The target was a Myb-like domain-containing protein from Bradyrhizobium.

Target sequence: MSANRFKSWTETEERLLVALHESGMDHRLIAIQMRRTEAGIDNRLAVITKRAKRAESVSPASLDSPSPAVRG

Starting antibody Fv, numbered sequentially along each chain: VH: QVQLQQSGAELARPGASVKLSCKASGYTSTYQTMNWVKQRTGQGLEWIGEIFSNVGFAYYNEKFKGKATLTADKSSSTAYMQLSSLTSEDSAVYFCTRTSIVDLDENITIEYWGQGTLVTVSA VL: QAVVTQESALTTSPGETVTLTCRSSTGAITEDTDRNWVQEKPDHLFTGLIGGTSNRFPGVPARFSGSLIGDKAALTITGAQTEDEAIYFCALWYDLQWVFGGGTKLTVL

Here is the predicted structure of the unmutated complex.
């Protein structure tokens, strides 16, 4: 197994990936263009989606949890 | 048949900016990018970057970030490269050339080249 | 950063077979490496010759062929002609970038 075949994703690469994906480009073609595997493309998109969901869950609406008991 | 027609020679002073153009004609193509390449006299070729015209996304050689800005006008099939803060080191011939994915063959190729644009930066 | 190395100059004669080579500083060039050969004739006339693994582009004479020789890419001209006098560049695709060799000046005497 060659370490040279495992490359981390840069922020710029992720933005390119998202742009190509949202344009409707076939994932196989995206993988060829970026010299990644198709599974790698799919997995990275899933990571980006999970990251976006995590950011959404810390929105101000999540700060409205009810307080316990009021005296009075 | 694809042809890439580049804009004419530029003569500029240090500190100025120039904007070069590259118009594609012949084929209409969906998944190709336009690259820009620098050739200084007696030197090899340096890849500057590429633009994905369908999404307007530019990817740069790190050496040229801040120097080159790539844009495209999809409606006119024209790609542009602006060179900023020119110095004598920017004097060169600049080429556009197309990266193609040869469709279902999964090969990345570079076949068609523009005629080059000479940029001369002199005091 | 990858450095692509080619012979700086070669001389051949009409009818001879000549081979130009291209090597990468990052390691062996293999069947998985996107590799292209480009010809530059006088007045900055650039034309693609070989793309993909070893396929000639349409209109390129059959005397041009691409191959792998050991860990290098090779361009062979079988039966060189005077009009083949030109500069030949190897281009490799690495990490979303094209990396060009320094070019080989071929003289046909």
């Amino acid at each position: 197994m060659s370490a040279n075949r495992f490359k981390s994703w840069t922020e710029t690469e992720e933005r390119l990936l998202v742009a190509l994906h949202e344009s409707g480009m076939d994932h196989r073609l995206i993988a060829i263009q970026m010299r990644r595997t198709e599974a790698g493309i799919d997995n990275r998109l899933a990571v980006i989606t999970k990251r976006a969901k995590r950011a959404e869950s810390v929105s101000p609406a999540s700060l409205d949890s009810p307080s316990p008991a009021v005296r009075g | 048949q694809v042809q890439l027609q580049q804009s004419g020679a530029e003569l500029a002073r240090p500190g100025a900016s120039v904007k070069l153009s590259c118009k594609a004609s012949g084929y209409t193509s969906t998944y190709q990018t336009m690259n820009w390449v620098k050739q200084r006299t007696g030197q090899g070729l340096e890849w500057i970057g590429e633009i994905f015209s369908n999404v307007g996304f530019a990817y740069y050689n790190e050496k040229f970030k801040g120097k080159a800005t790539l844009t495209a006008d999809k409606s006119s099939s024209t790609a542009y490269m602006q060179l900023s803060s020119l110095t004598s080191e920017d004097s060169a011939v600049y080429f556009c050339t197309r990266t193609s994915i040869v469709d279902l063959d999964e090969n990345i190729t570079i076949e068609y080249w523009g005629q080059g644009t000479l940029v001369t930066v002199s005091a | 950063q990858a450095v692509v190395t080619q012979e700086s100059a070669l001389t051949t004669s009409p009818g001879e077979t000549v081979t130009l080579t291209c090597r990468s500083s990052t390691g062996a060039i293999t069947e998985d490496t996107d590799r292209n050969w480009v010809q530059e004739k006088p007045d900055h006339l650039f034309t693609g010759l070989i793309g993909g693994t070893s396929n000639r582009f349409p209109g390129v004479p059959a005397r041009f062929s691409g191959s792998l020789i050991g860990d290098k890419a090779a361009l062979t001209i079988t039966g060189a002609q005077t009009e083949d006098e030109a500069i030949y560049f190897c281009a490799l695709w690495y990490d979303l970038q094209w990396v060009f060799g320094g070019g080989t000046k071929l003289t046909v005497l």

All structures and binding changes described here were computed for each variant, not measured.

The first trial, heavy-chain Phe57Ile in CDR-H2, was predicted to be tolerated. Phenylalanine had rested against Thr12, Arg15 and Leu16 on a target helix. The smaller isoleucine kept Leu16 and reached Ala19 instead of the other two, suggesting that an aromatic ring was not essential here. With no gain, the parent sequence stayed as it was.

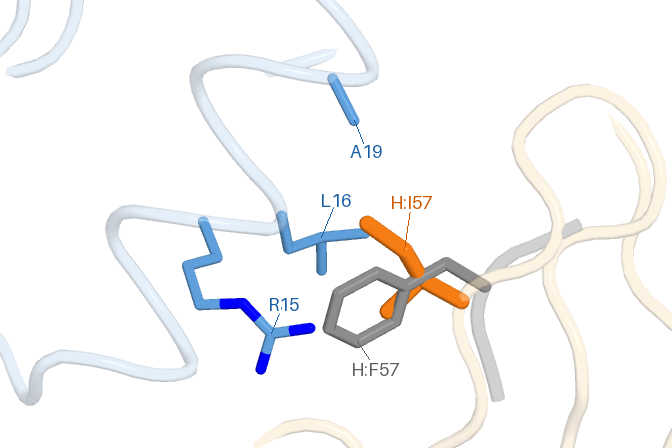
Heavy-chain Phe57Ile near target Arg15, Leu16 and Ala19, with the old side chain in gray, the new one in orange and target residues in blue. Each close-up shows one of several predicted models, with close polar atoms joined by dashes; the discussion ignores those that don't recur across predictions.

Heavy-chain Tyr31Thr + light-chain Asp34Leu was also predicted to be tolerated, and was not kept. In CDR-H1, threonine only grazed target Met25 and Leu29, which tyrosine had covered. In CDR-L1, leucine replaced a salt bridge to target Arg35 with nonpolar contact. Heavy-chain Glu106 lost its salt bridge to target Arg28, but light-chain Asp32 and Trp93 gained contacts with Arg35, perhaps offsetting the losses.

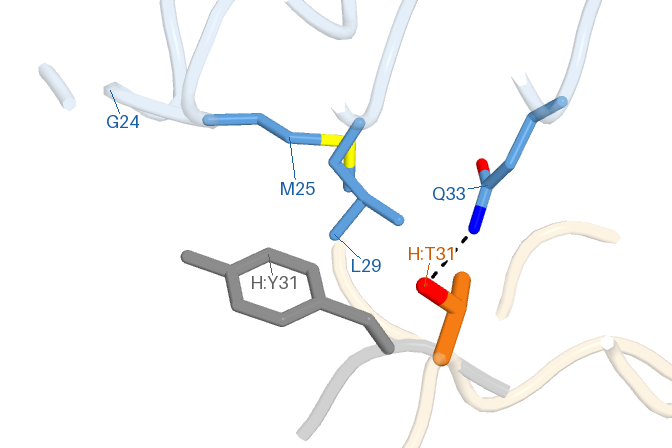
Heavy-chain Tyr31Thr beside target Met25, Leu29 and Gln33.

Next came heavy-chain Ser53Pro + Thr109Pro, which was predicted to be advantageous and gave a new parent sequence. Neither position, in CDR-H2 and CDR-H3 respectively, touched the target steadily before or after, yet the pose shifted. Heavy-chain Tyr31 gained a backbone hydrogen bond to target Gln33, and light-chain Trp93 settled against target Arg35. Meanwhile heavy-chain Glu106 left target Arg28 and Ile32, and light-chain Asp95 came close to target Glu13. Proline restricts the backbone, so altered loop shape may explain the gain, though neither swap could be credited alone.

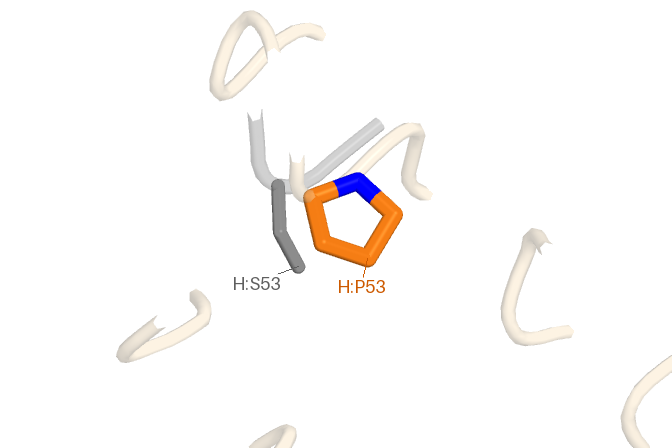
Heavy-chain Ser53Pro, with no target residue close enough to be drawn.

Light-chain Asp95Thr, in CDR-L3, was predicted to be advantageous and was carried forward. Aspartate had formed a salt bridge with target Lys7, but also sat near the negative charge of target Glu13. Neutral threonine gave up the bridge and lay against Glu13. Relieving the repulsion apparently outweighed losing the ion pair, a reason to examine all the neighbors of a charged residue.

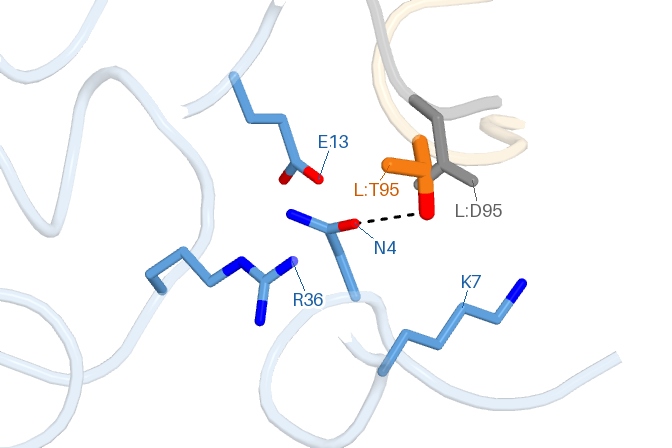
Light-chain Asp95Thr among target Asn4, Lys7, Glu13 and Arg36.

For heavy-chain Phe57Ile + Glu106Thr, the prediction was that the pair would be tolerated. Isoleucine only brushed target Leu16 and Ala19, while position 106 in CDR-H3 had no lasting contact with either side chain. Heavy-chain Thr33, Asn54 and Tyr59 picked up target Gln33, Met25 and Thr12, respectively, as light-chain Leu96 lost Thr12 and Glu13. The exchanges seemed to balance, and the parent sequence was retained.

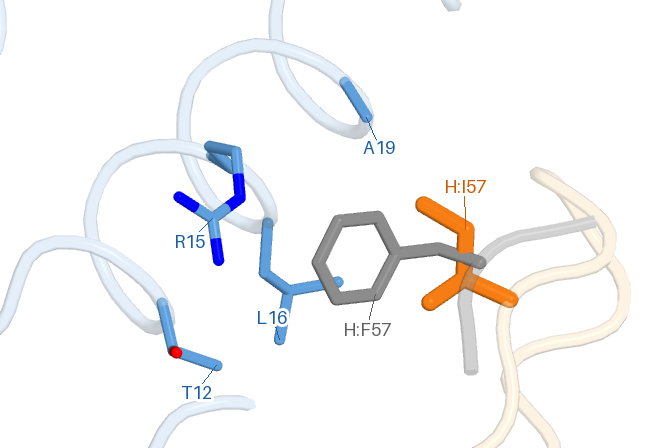
Heavy-chain Phe57Ile with target Thr12, Arg15, Leu16 and Ala19.

Heavy-chain Tyr31Ser + light-chain Asp32Asn was predicted to be damaging and was dropped. Serine preserved the backbone hydrogen bond to target Gln33, which needs no particular side chain, but lost tyrosine's contact with target Met25 and Leu29. Asparagine in CDR-L1 lost the contact with target Ala3. Uncovering a hydrophobic patch may have hurt, but threonine at heavy-chain 31 had been tolerated in another background, so the light-chain swap could also have mattered.

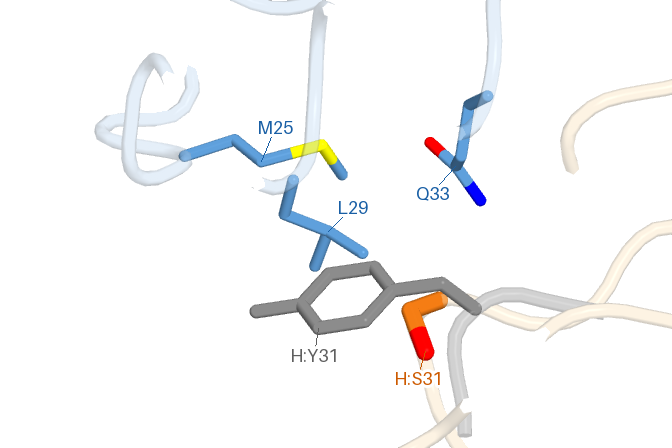
Heavy-chain Tyr31Ser facing target Met25, Leu29 and Gln33.

The pairing of heavy-chain Val55Gln + light-chain Asp32Leu was predicted to be severely damaging. Valine in CDR-H2 had fitted against target Ala19 and Leu20. The longer, polar glutamine left Ala19 and hydrogen-bonded to target Ser23, while the light-chain leucine touched target Met1 and Ser2 instead of Ala3. The pose moved, breaking the heavy-chain contacts of Tyr31 with target Gln33 and Phe57 with target Thr12. The new hydrogen bond evidently did not make up for the disturbed fit, and the pair was discarded.

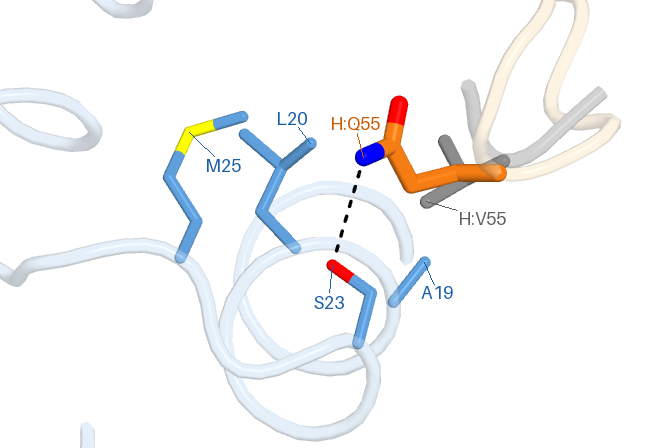
Heavy-chain Val55Gln near target Ala19, Leu20, Ser23 and Met25.

On its own, heavy-chain Phe57Trp was predicted to be severely damaging and was not adopted. Phenylalanine had lain along target Thr12, Arg15 and Leu16, but with tryptophan no reliable binding arrangement emerged. Since the smaller isoleucine had been tolerated, the indole ring was probably too bulky for this stretch of helix.

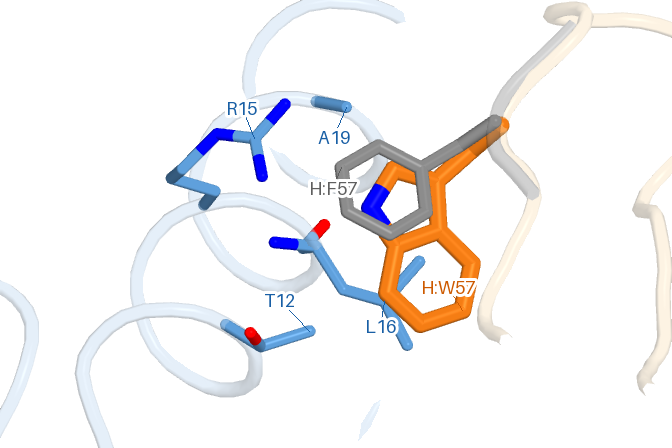
Heavy-chain Phe57Trp laid onto the parent sequence's pose, beside target Thr12, Arg15, Leu16 and Ala19.

Heavy-chain Val55Leu + light-chain Trp98Tyr was likewise predicted to be severely damaging. Leucine held target Leu20 but lost Ala19, and tyrosine in CDR-L3 hydrogen-bonded to target Arg35, against which tryptophan had rested. The pose shifted, with the same heavy-chain Tyr31 and Phe57 contacts lost as in the glutamine variant. This suggested that length at position 55 mattered even without polarity, although the light-chain swap could have contributed. Neither was kept.

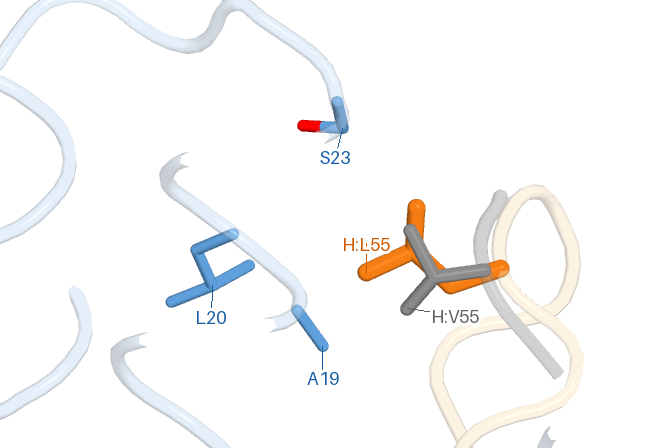
Heavy-chain Val55Leu with target Ala19, Leu20 and Ser23.

Light-chain Thr33Leu + Thr95Ile was predicted to be tolerated, leaving the parent sequence unchanged. Position 33 in CDR-L1 made no consistent contact either way, and isoleucine met target Glu13 as threonine had. Both side chains at 95 are uncharged and beta-branched, so the threonine hydroxyl appeared dispensable.

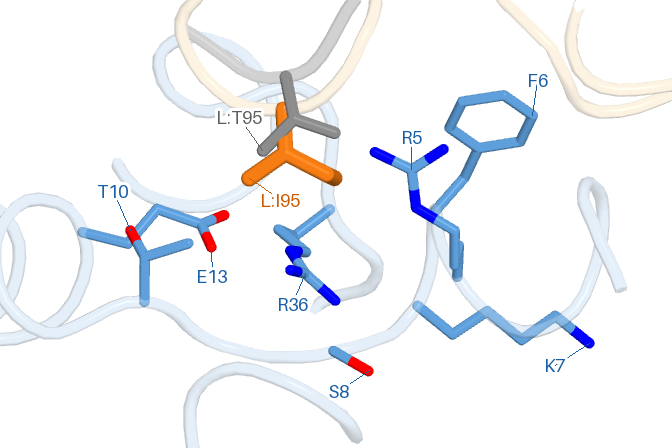
Light-chain Thr95Ile near target residues including Lys7, Glu13 and Arg36.

The trial of heavy-chain Phe57Trp + light-chain Trp93Gln was predicted to be severely damaging, and was set aside. The parent residues had contacted the target helix around Leu16 and target Arg35, respectively, but the variant could not be placed with confidence. Phe57Trp had done this alone, so little could be learned about light-chain Trp93 in CDR-L3.

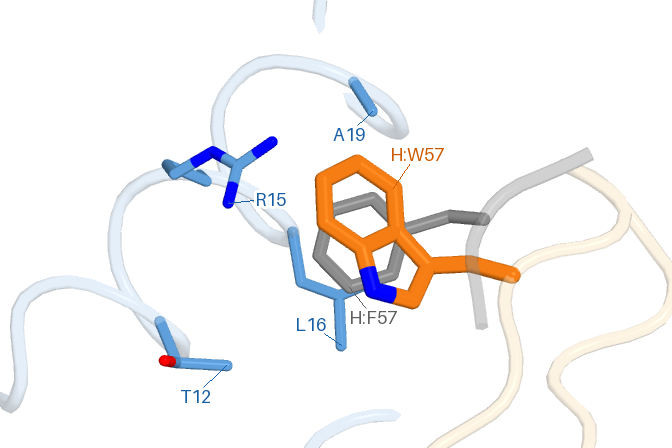
Heavy-chain Phe57Trp alongside target Thr12, Arg15, Leu16 and Ala19.

Heavy-chain Val55Ile + light-chain Thr95Leu was predicted to be damaging and was not retained. Isoleucine kept target Ala19 but lost Leu20, and leucine only skimmed target Asn4, Glu13 and Arg36. Despite some new contacts elsewhere, heavy-chain Tyr31 again lost its bond to target Gln33, and Phe57 slid from target Thr12 toward Ala19. No larger residue at 55 had touched both Ala19 and Leu20 as valine did, although each came with a second swap.

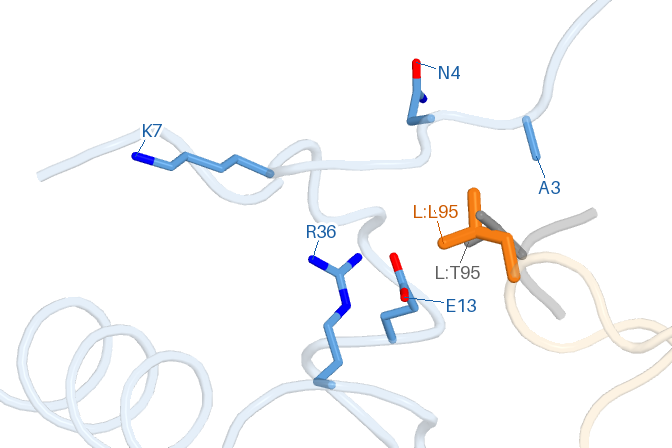
Light-chain Thr95Leu among target Ala3, Asn4, Lys7, Glu13 and Arg36.

A single swap in CDR-H2, heavy-chain Asn54Leu, was predicted to be tolerated. Asparagine had been at the fringe of target Leu20 and Met25, whereas leucine leaned on target Ser23. The pose adjusted and heavy-chain Asn107 reached target Ile32. A hydrophobic side chain may have had little to gain beside a polar serine, and the parent sequence stood.

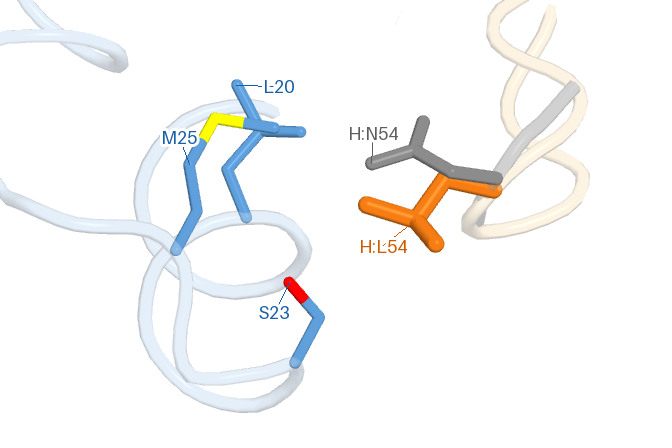
Heavy-chain Asn54Leu near target Leu20, Ser23 and Met25.

Light-chain Gly27Asn + Thr33Val was predicted to be tolerated as well. Neither CDR-L1 position engaged the target persistently before or after, which probably explained the lack of effect. The swaps were not carried forward.

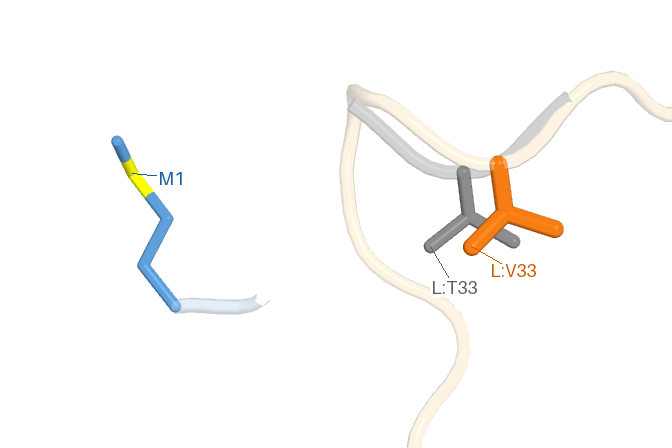
Light-chain Thr33Val with target Met1.

Combining heavy-chain Phe52Tyr + Phe57Ile was predicted to be severely damaging. Phe52 in CDR-H2 had nestled among target Leu16, Leu20 and Gln33. Tyrosine lost Leu20, and isoleucine at 57 retained only Leu16. Because Phe57Ile had been tolerated twice, suspicion fell on the added hydroxyl, which may fit poorly among leucines, though the swaps could have compounded each other. Both phenylalanines stayed.

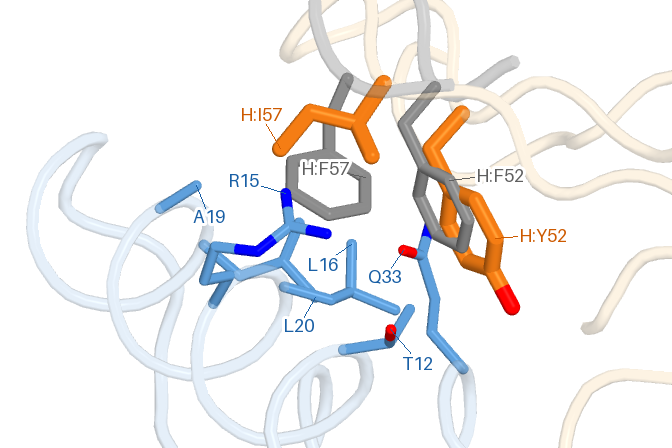
Heavy-chain Phe52Tyr + Phe57Ile against target residues including Leu16, Leu20 and Gln33.

Light-chain Tyr94Arg + Thr95Ile, both in CDR-L3, was predicted to be damaging and was dropped. Isoleucine kept target Glu13 and added Lys7, while position 94 had no stable contact with either side chain, so the contacts did not explain the decline. The earlier tolerance of Thr95Ile pointed to the arginine, perhaps acting through loop shape or charge.

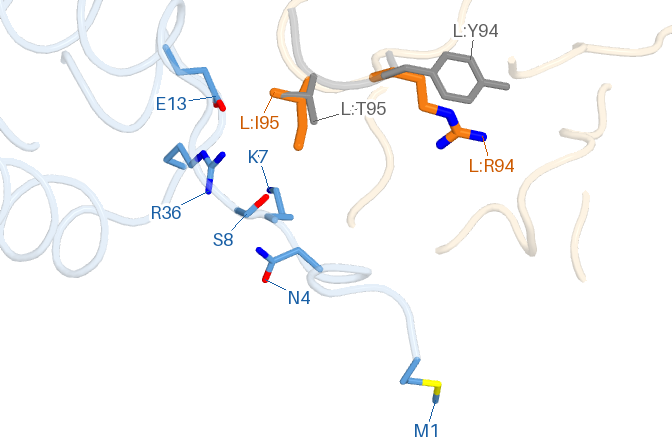
Light-chain Tyr94Arg + Thr95Ile near target residues including Lys7, Glu13 and Arg36.

Heavy-chain Met34Ile + Glu106Lys was predicted to be advantageous and became the parent sequence. Position 34 in CDR-H1 had no steady contact before or after. Glu106 had none either, and the lysine came near target Arg5, a like-charge pairing that would not explain a gain. The clearest change was at heavy-chain Tyr31, which gave up target Leu29 and Gln33 but hydrogen-bonded to target Ser23 and the backbones of Ser23 and Met25. Heavy-chain Phe57 also lost target Thr12. The benefit may have come indirectly through the reseated tyrosine, and could not be assigned to either swap.

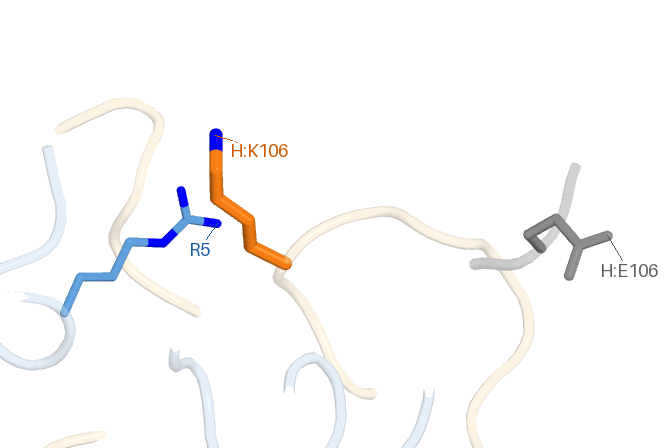
Heavy-chain Glu106Lys near target Arg5, with the old binder laid onto the new pose.

The best design thus carried heavy-chain Met34Ile + Ser53Pro + Glu106Lys + Thr109Pro and light-chain Asp95Thr. It was predicted to bind far better than the starting antibody, with moderate confidence in the modelled interface.

Final sequence: VH: QVQLQQSGAELARPGASVKLSCKASGYTSTYQTINWVKQRTGQGLEWIGEIFPNVGFAYYNEKFKGKATLTADKSSSTAYMQLSSLTSEDSAVYFCTRTSIVDLDKNIPIEYWGQGTLVTVSA VL: QAVVTQESALTTSPGETVTLTCRSSTGAITEDTDRNWVQEKPDHLFTGLIGGTSNRFPGVPARFSGSLIGDKAALTITGAQTEDEAIYFCALWYTLQWVFGGGTKLTVL

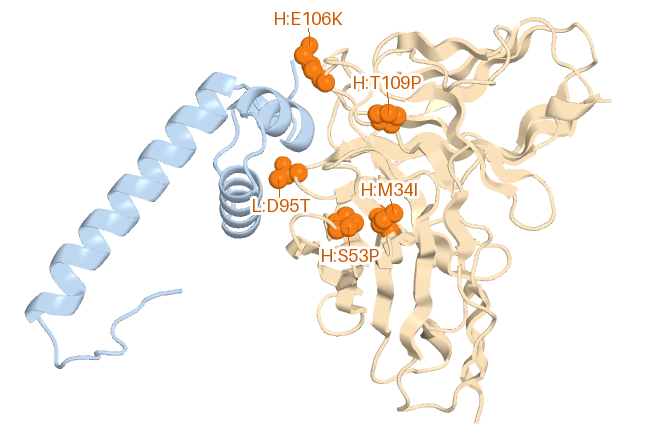
The final complex, with the target in pale blue, the binder in pale orange and the side chains that differ from the start as orange spheres.

Against this target, the predictions favored closely sized hydrophobic side chains along the helix bearing Leu16, Ala19 and Leu20: phenylalanine at heavy-chain 52, a compact valine at 55, and phenylalanine or isoleucine at 57. In the final model, heavy-chain Tyr31 supplied both a ring and hydrogen bonding at target Ser23 and Met25, while the aliphatic heavy-chain Ile101, Leu104 and Ile108 gathered around target Ile32. Target Arg35 was met by the negative charge of light-chain Asp34 and the ring of Trp93. Beside target Glu13, an uncharged, beta-branched residue was favored at light-chain 95. Swaps without direct contacts, including the paired prolines, could also help, apparently by adjusting the loops.

The predictions argued against tryptophan at heavy-chain 57 and a negative charge at light-chain 95. Less firmly, because they were tried only in pairs, they disfavored larger residues at heavy-chain 55, tyrosine at heavy-chain 52, serine at heavy-chain 31 and arginine at light-chain 94.